# Mutations at a nanobody interface with a carbohydrate-binding domain-containing protein

Exposed tryptophans and leucines offer a binder nonpolar surface to cover, but when they lie among acidic side chains and open backbone groups, the binder must also replace the hydrogen bonds those groups make with water. The site considered here, formed by strands and loops of a carbohydrate-binding domain-containing protein from Pseudomonadota, poses this problem.

Target sequence: MKILLTSLSLGAALTLGAADANAAEVIAIEQTDQAPLSDGRCGSEEWKLATKIELPAQVAVYLMHDRNSLFVCAKGKAEDYTVIDLYIEDAETGHFHNLHASAQLGQRLRTDKEWSETKFWELEDWSGFWVPYAGNEETEEGVRTKFLEGSHREIQVLRKKFVGNSWKMMIEVSGVHHEGKYGAQFIYPDNAVDIDESTWGTFSFSNSKSVRD

Starting nanobody sequence: QVQLVESGGGSVQAGGSLRLSCVASGDTISNYAMGWFRQAPGKEREGVAALNTLVGKAYYADSVKGRFTVSLDNAKNTVYLQMNSLKPEDTALYYCAATPATRFGGSSDEFYDYWGQGTQVTVSA

Computed backbone of the complex, before any changes:
Amino acid sequence: MKILLTSLSLGAALTLGAADANAAEVIAIEQTDQAPLSDGRCGSEEWKLATKIELPAQVAVYLMHDRNSLFVCAKGKAEDYTVIDLYIEDAETGHFHNLHASAQLGQRLRTDKEWSETKFWELEDWSGFWVPYAGNEETEEGVRTKFLEGSHREIQVLRKKFVGNSWKMMIEVSGVHHEGKYGAQFIYPDNAVDIDESTWGTFSFSNSKSVRD
Amino acid sequence: QVQLVESGGGSVQAGGSLRLSCVASGDTISNYAMGWFRQAPGKEREGVAALNTLVGKAYYADSVKGRFTVSLDNAKNTVYLQMNSLKPEDTALYYCAATPATRFGGSSDEFYDYWGQGTQVTVSA
């Protein structure tokens, strides 16, 4: 007795999960006329009009762009050692990129279902402030670089790095204190997963000056 | 504000060597990450070498790796580019550039805030 199992087309089931994921989380990034390169901090005047994402534990992420770059700054509390991780899909290749900024700058690539090892200090078309910069100060021994504490973290990504006027992106902020414990992490969009870009947000670059005048 | 002036360019035959200098004024050069860039006629400016004084690392473009060396002399407030085994394709206007040392400058000119006026290097066959 041969049971003729016609393989039921699962094609409808394969398309159901992807329908509107991108439309649910669209974030317009504010444009700036002046790049925020002065101090590696979110607290300056240049950030006042940035797109703001509020996270738990008094943590915030600020985003803005110009013609050439996306600027992202994570702001933690004074006691935090704020770490930022960006996850971005290269829409041209389908590969995932992880851009990491803490006291070290590093990147990872996911091409074949696994993340690569981190390549520290070997950056391609992005950068950041690995120690927040406060200018220089005069000392008896001469001029030296002045550092701020690690509660702010800034990343700059060149727009040429990835195709398109919008990017599929997930943001993780870690190294913060929450409920009396150090090491908390928070993710935007909520419940996003670093191996599934359908859970990520769509971050769009805008010419928003005409909309917000 | 730091100001940068390159020197040491010139004409040399293939296989020769040149040493470029970049003298900083108005600030201490060790407060910066330094980059060397070049632009050949009709081409886009490209990163050649970079030095971050705080992480103690130098970075080189693949086309010059093993032939070029970047170094720093704090006493003279100067960064150098030693160029050995020069090739005709190294012919370009060479620029020195700087960004705060707490920022990683790398090979992308977009990350550098301060620029010299350039020095010409010409390598003949």

All structures and binding outcomes are computed predictions, and none has been tested experimentally. Residues are numbered sequentially along each chain, without an antibody numbering scheme.

Initially, binder Asp27 and Asn31 in CDR1 hydrogen-bond to target Asn136 and Thr145, respectively. CDR2 covers target Trp121, Trp130 and Phe147, while CDR3 follows the target segment around Ser127 and reaches Gln156 and Leu158. Each mutant is made from, and compared with, the template, meaning the best nanobody so far.

## Leu54Ile and Val55Ile

In CDR2, Leu54 touches target Trp130 and Phe147, and Val55 touches target Trp121 and Trp130. In the prediction, Leu54Ile with Val55Ile appears to improve binding, and this mutant becomes the template. Ile54 retains only Trp130, while Ile55 keeps both tryptophans. Isoleucine may fit the indole rings better, although the contacts do not clearly explain the gain.

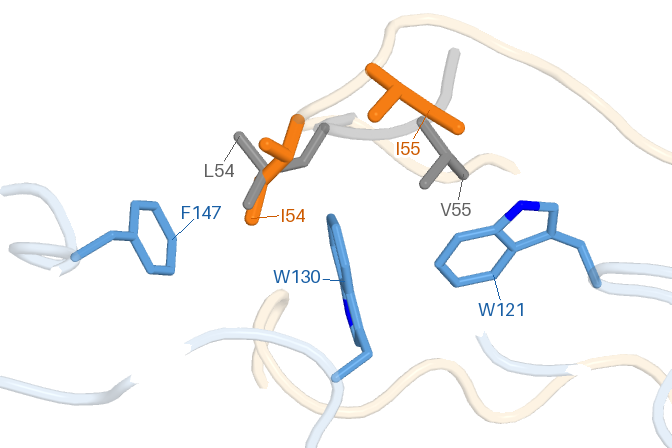
Leu54Ile and Val55Ile, with old side chains gray, new ones orange, and target Trp121, Trp130 and Phe147 blue. In every panel, a dashed line is a polar contact in that particular model; the text counts only contacts that most of the models share.

## Arg103Lys, Phe104Met and Phe111Ile

In the template's CDR3, Arg103 touches target Ser38 and hydrogen-bonds to Gln156. Phe104 rests on target Trp121 and Leu123, its backbone bonded to Ser127, and Phe111 lies against target Asp125, Trp126, Ser127, Gln156 and Leu158. With Arg103Lys, Phe104Met and Phe111Ile, predicted binding goes down sharply. No reliable complex emerges, suggesting that preserving charge and hydrophobicity is insufficient when shape changes.

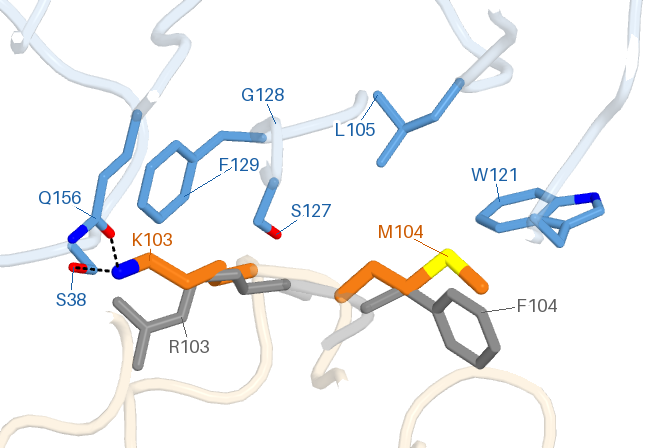
Arg103Lys and Phe104Met near target Ser38, Trp121, Ser127 and Gln156.

## Asn31Tyr and Phe111Asn

Asn31 has no stable contact in this template, whereas Phe111 spans target Asp125 to Ser127, Gln156 and Leu158. The Asn31Tyr/Phe111Asn mutant shows a large loss in computed affinity. Its placement is uncertain, plausibly because a small polar amide cannot cover the surface that a phenyl ring does.

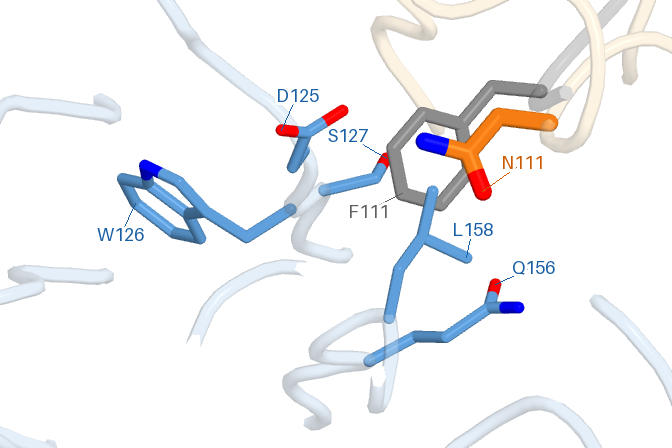
Phe111Asn beside target Trp126, Gln156 and Leu158.

## Arg103Tyr, Ser107Thr and Phe111Trp

Arg103 hydrogen-bonds to target Gln156, Ser107 bonds to the backbone of target Leu123, and Phe111 occupies the patch around target Trp126. Together, Arg103Tyr, Ser107Thr and Phe111Trp appear to impair modelled binding severely. The new contacts cannot be assigned; a larger ring and an added methyl branch may crowd CDR3.

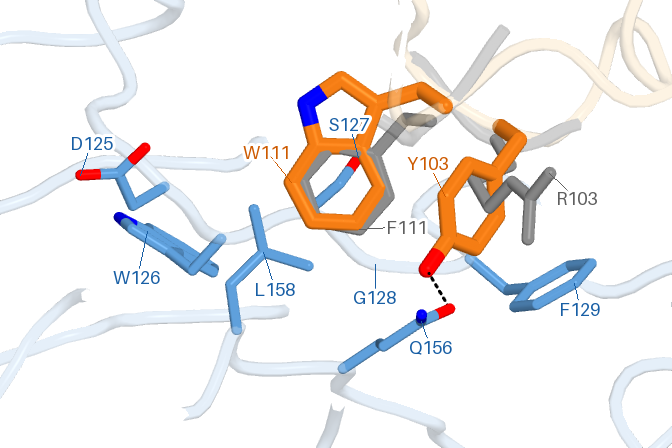
Arg103Tyr and Phe111Trp with target Trp126, Phe129 and Gln156.

## Thr28Arg, Arg103Glu and Phe111Tyr

Thr28 in CDR1 has no lasting target partner, while Arg103 and Phe111 both meet target Gln156. What happens to predicted binding with Thr28Arg, Arg103Glu and Phe111Tyr is that it falls steeply. No dependable binding mode remains. Reversing the charge at binder position 103 may be unfavorable at an already acidic site.

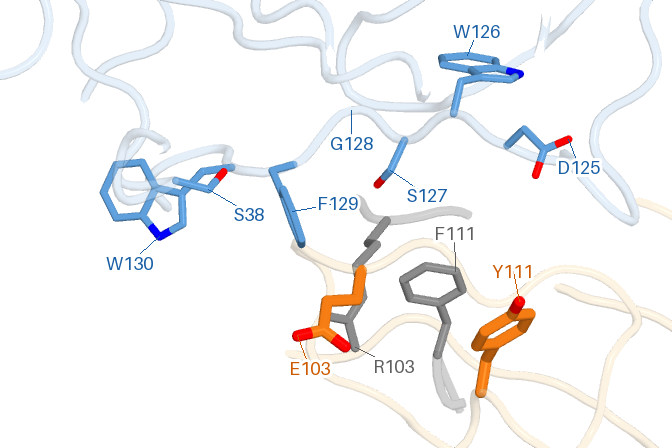
Arg103Glu and Phe111Tyr near target Ser38, Asp125 and Trp126.

## Asn52Tyr, Ile54Tyr and Arg103His

Asn52 and Ile54 both lean on target Trp130, and Arg103 reaches target Ser38 and Gln156. Assessed against the target, Asn52Tyr/Ile54Tyr/Arg103His gives a large loss in predicted affinity. The complex is poorly defined. The tyrosines may overfill the space beside Trp130, and histidine lacks arginine's reach.

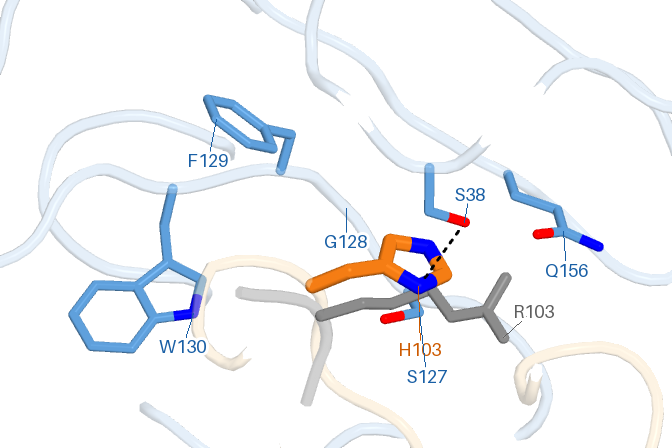
Arg103His with target Ser38, Phe129 and Gln156.

## Tyr59Trp and Gly106Ile

Tyr59 in CDR2 grazes target Trp121, and Gly106 in CDR3 grazes target Leu123. Tyr59Trp with Gly106Ile appears to weaken predicted binding greatly. Neither new residue holds a contact, and the nanobody shifts. Binder Arg103 gains target Phe129, but binder Ala101 and Ser108 lose hydrogen bonds to target Trp130 and Asp125, respectively. Glycine may permit a loop shape that larger residues disturb.

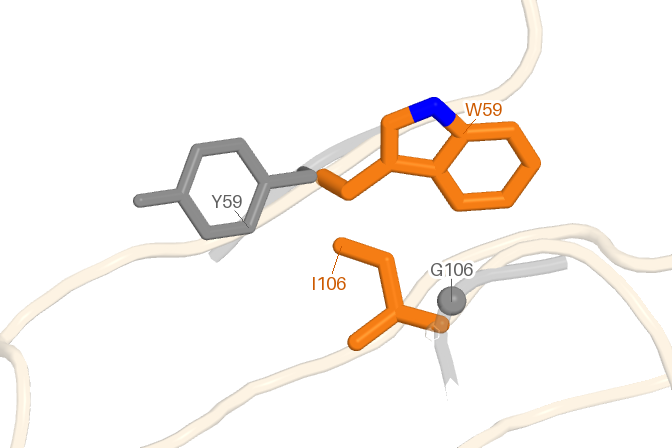
Tyr59Trp and Gly106Ile, with the old binder superimposed on the new pose.

## Asn31Glu, Arg103Ser and Phe111Tyr

Asn31 lacks a consistent partner, Arg103 bonds to target Gln156, and Phe111 contacts target Trp126 and its neighbors. With Asn31Glu, Arg103Ser and Phe111Tyr, computed binding drops far below that of the template. The mutant cannot be placed reliably. Serine is probably too short to replace arginine, and the tyrosine hydroxyl may lack room.

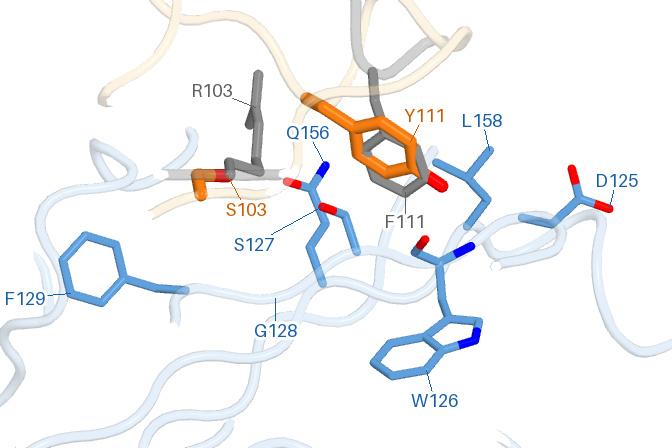
Arg103Ser and Phe111Tyr beside target Trp126, Ser127 and Gln156.

## Tyr59Gly and Phe111Trp

Tyr59 only brushes target Trp121, whereas Phe111 is seated against the target's Trp126 and Leu158 patch. The Tyr59Gly/Phe111Trp mutant registers a large loss in expected affinity. It has no well-defined bound position even though Arg103 is retained. The indole may be too large, although glycine could also loosen CDR2.

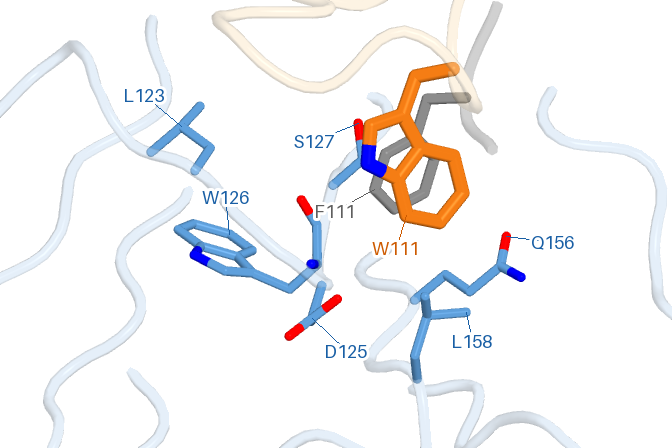
Phe111Trp among target Leu123, Trp126, Gln156 and Leu158.

## Tyr59Met and Glu110Trp

Tyr59 makes marginal contact with target Trp121. Glu110 in CDR3 touches target Leu158 and forms a salt bridge with Lys160, but lies near the like-charged Asp125. Tyr59Met with Glu110Trp appears to improve predicted binding, and both mutations enter the template.

Met59 now lies against target Trp121 and Glu122, and Trp110 against target Asn68 and Leu158. Added packing and relief of charge repulsion may outweigh the lost salt bridge, though the mutations' contributions cannot be separated.

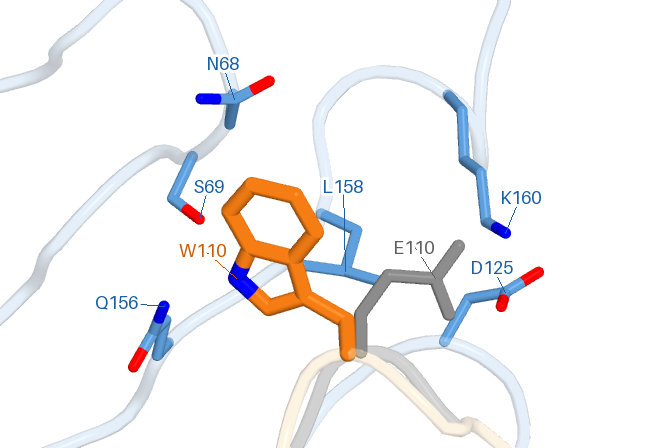
Glu110Trp with target Asn68, Asp125, Leu158 and Lys160.

## Ile54Trp and Ser108Ala

Ile54 contacts target Trp130, and Ser108 hydrogen-bonds to the backbone and side chain of target Asp125. With Ile54Trp and Ser108Ala, modelled binding goes down heavily. No trustworthy arrangement is found. Alanine removes the hydroxyl that suits Asp125, while tryptophan, like tyrosine earlier, may be too bulky at binder position 54.

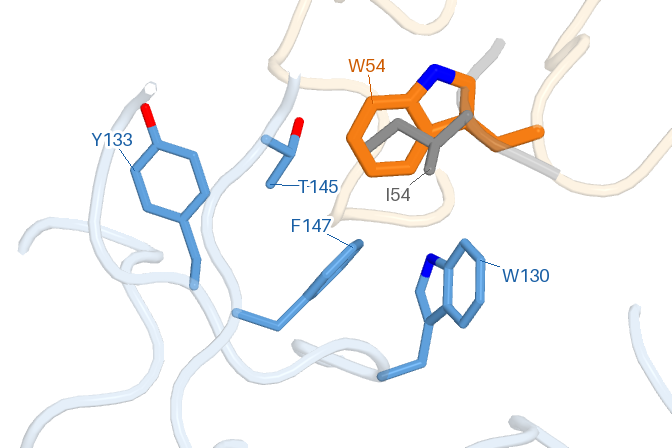
Ile54Trp near target Trp130, Tyr133 and Phe147.

## Asn52Phe and Gly106Arg

Asn52 rests against target Trp130, and Gly106 just reaches target Leu123. Asn52Phe/Gly106Arg incurs a large loss in predicted affinity. Its contacts are unresolved. Both positions have now been enlarged in different unfavorable mutants, which is consistent with limited room at one or both.

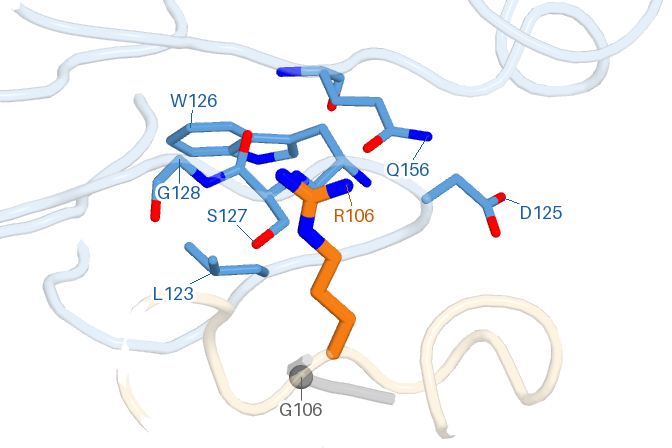
Gly106Arg overlaid on the template's pose, with target Leu123, Asp125 and Trp126.

## Thr99Ile, Ala101His and Trp110Phe

In CDR3, Thr99 has no persistent contact, the Ala101 backbone bonds to target Trp130, and Trp110 covers target Asn68 and Leu158. Thr99Ile, Ala101His and Trp110Phe together appear to improve computed binding, and all are carried into the template.

Ile99 still lacks a stable contact, His101 keeps the backbone bond, and Phe110 covers the same residues as tryptophan. Binder Arg103 gains a hydrogen bond to target Ser127. The loop may settle more favorably, but no individual mutation can be credited.

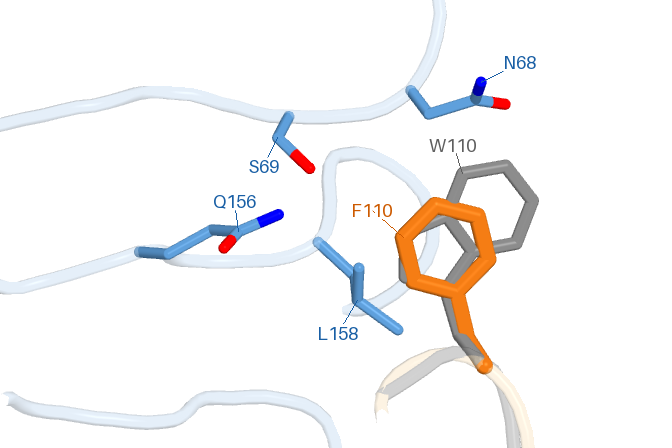
Trp110Phe beside target Asn68, Ser69, Gln156 and Leu158.

## Ile55Gly and Phe110Glu

Ile55 lies on target Trp121, and Phe110 on target Asn68 and Leu158. What happens to predicted binding with Ile55Gly and Phe110Glu is that it declines sharply. Gly55 loses the tryptophan contact. Glu110 keeps Leu158 and restores the salt bridge to target Lys160, but leaves Asn68, and binder Ser107 loses its backbone-to-backbone bond with target Leu123. The ion pair apparently cannot compensate for these losses.

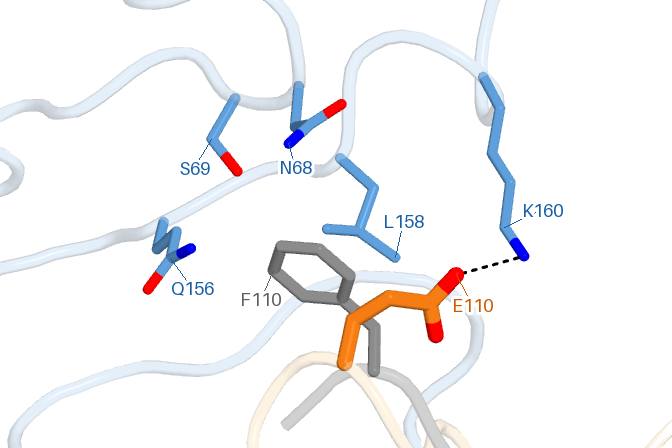
Phe110Glu with target Asn68, Leu158 and Lys160.

## Thr102Met and Ser108Tyr

Thr102 touches target Phe129 and pairs its backbone with that of Trp130, while Ser108 bonds to target Asp125. The Thr102Met/Ser108Tyr mutant shows a large loss in modelled affinity. No convincing complex forms in the prediction. Larger side chains may prevent the close approach that these hydrogen bonds require.

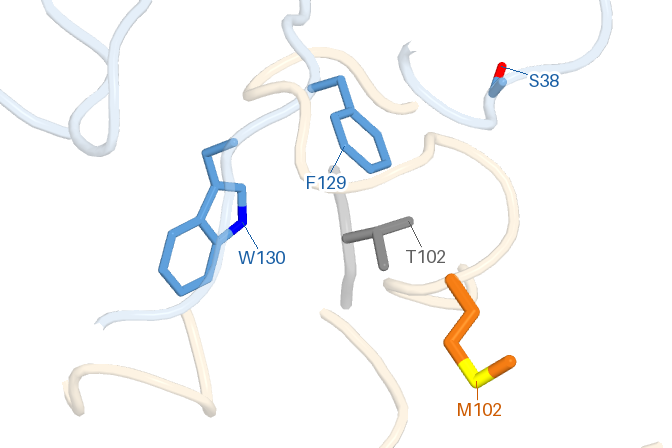
Thr102Met overlaid on the template's pose, with target Ser38, Phe129 and Trp130.

## Arg103Tyr and Phe111Tyr

Arg103 now touches target Ser38 and Phe129 and bonds to Ser127, part of the patch under binder Phe111. Arg103Tyr with Phe111Tyr appears to impair predicted binding severely. The bound geometry is uncertain. A rigid phenol probably cannot mimic arginine's flexible chain and donor groups, and the added hydroxyl at position 111 may be costly to bury.

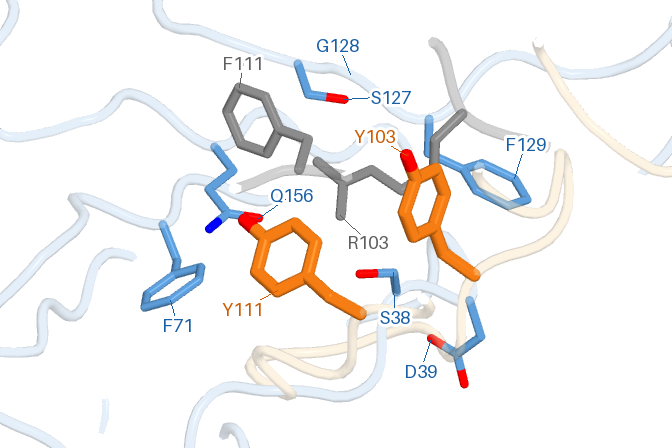
Arg103Tyr and Phe111Tyr overlaid on the template's pose, with target Ser38, Ser127, Phe129 and Gln156.

## Lys57Ile, Arg103His and Phe111Ile

Lys57 in CDR2 lies against target Trp121, while Arg103 and Phe111 share target Ser127. With Lys57Ile, Arg103His and Phe111Ile, expected binding goes down greatly. No new contacts can be trusted. All the replacements are shorter and may fail to reach their former partners.

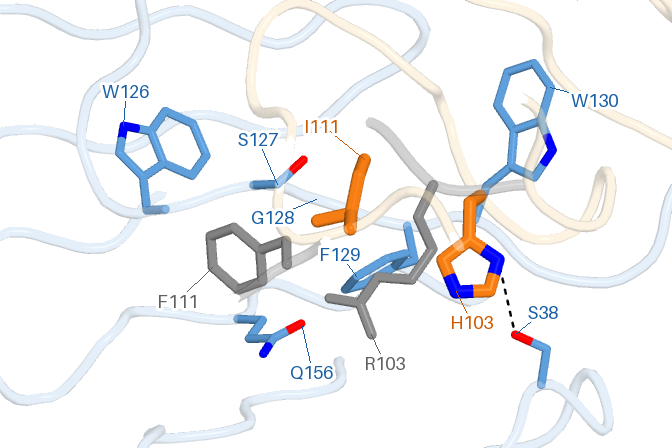
Arg103His and Phe111Ile near target Ser38, Trp126, Ser127 and Phe129.

## Phe110Tyr and Phe111Leu

Phe110 covers target Asn68 and Leu158, and Phe111 covers target Asp125 to Ser127, Gln156 and Leu158. Assessed against the target, Phe110Tyr/Phe111Leu gives a large loss in computed affinity. Tyr110 keeps its packing and adds a hydrogen bond to Asn68, but Leu111 loses Asp125 and Ser127, and binder Arg103 leaves target Phe129. Incomplete coverage by leucine seems the likelier cause, although it is not tested alone.

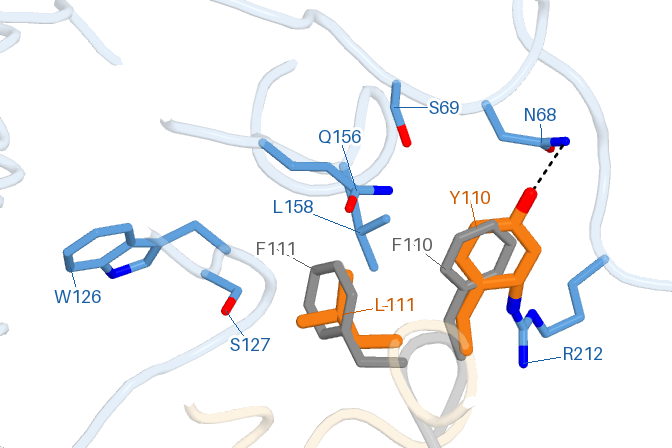
Phe110Tyr and Phe111Leu with target Asn68, Trp126, Gln156 and Leu158.

## The final design and the preferences of the site

The best design is the template produced by Thr99Ile, Ala101His and Trp110Phe. Relative to the start, it carries Leu54Ile, Val55Ile, Tyr59Met, Thr99Ile, Ala101His and Glu110Phe, and it is predicted to bind far better.

Final sequence: QVQLVESGGGSVQAGGSLRLSCVASGDTISNYAMGWFRQAPGKEREGVAALNTIIGKAMYADSVKGRFTVSLDNAKNTVYLQMNSLKPEDTALYYCAAIPHTRFGGSSDFFYDYWGQGTQVTVSA

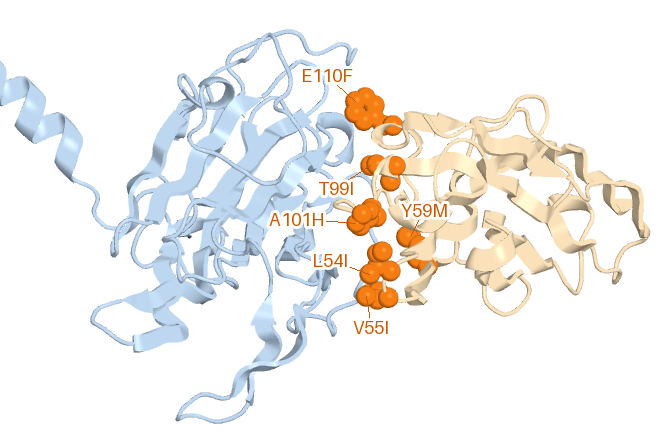
The final complex, with the target pale blue, the binder pale orange and side chains that differ from the start as orange spheres.

The predictions favor a CDR3 that keeps its original core. Binder Phe111 covers the patch around target Trp126, Phe104 meets target Trp121 and Leu123, and Arg103 supplies a long hydrogen-bond donor for target Ser127. Every mutant replacing any of them fares far worse, although each also carries other mutations. Binder residues 101, 102, 104 and 107 add backbone hydrogen bonds, and the small hydroxyl side chain of Ser108 suits target Asp125.

Around this core, the predictions favor moderately sized nonpolar side chains: isoleucine at binder positions 54 and 55 and methionine at 59 against the target tryptophans, and an aromatic ring at 110 over target Asn68 and Leu158. Binder Lys57 adds packing with target Trp121, and framework Lys65 pairs with target Glu122. The predictions disfavor combinations that add substantial bulk at binder positions 52, 54, 102, 106 or 108, reduce 55 or 59 to glycine, or return glutamate to 110, as well as even conservative substitutes for Arg103 and Phe111.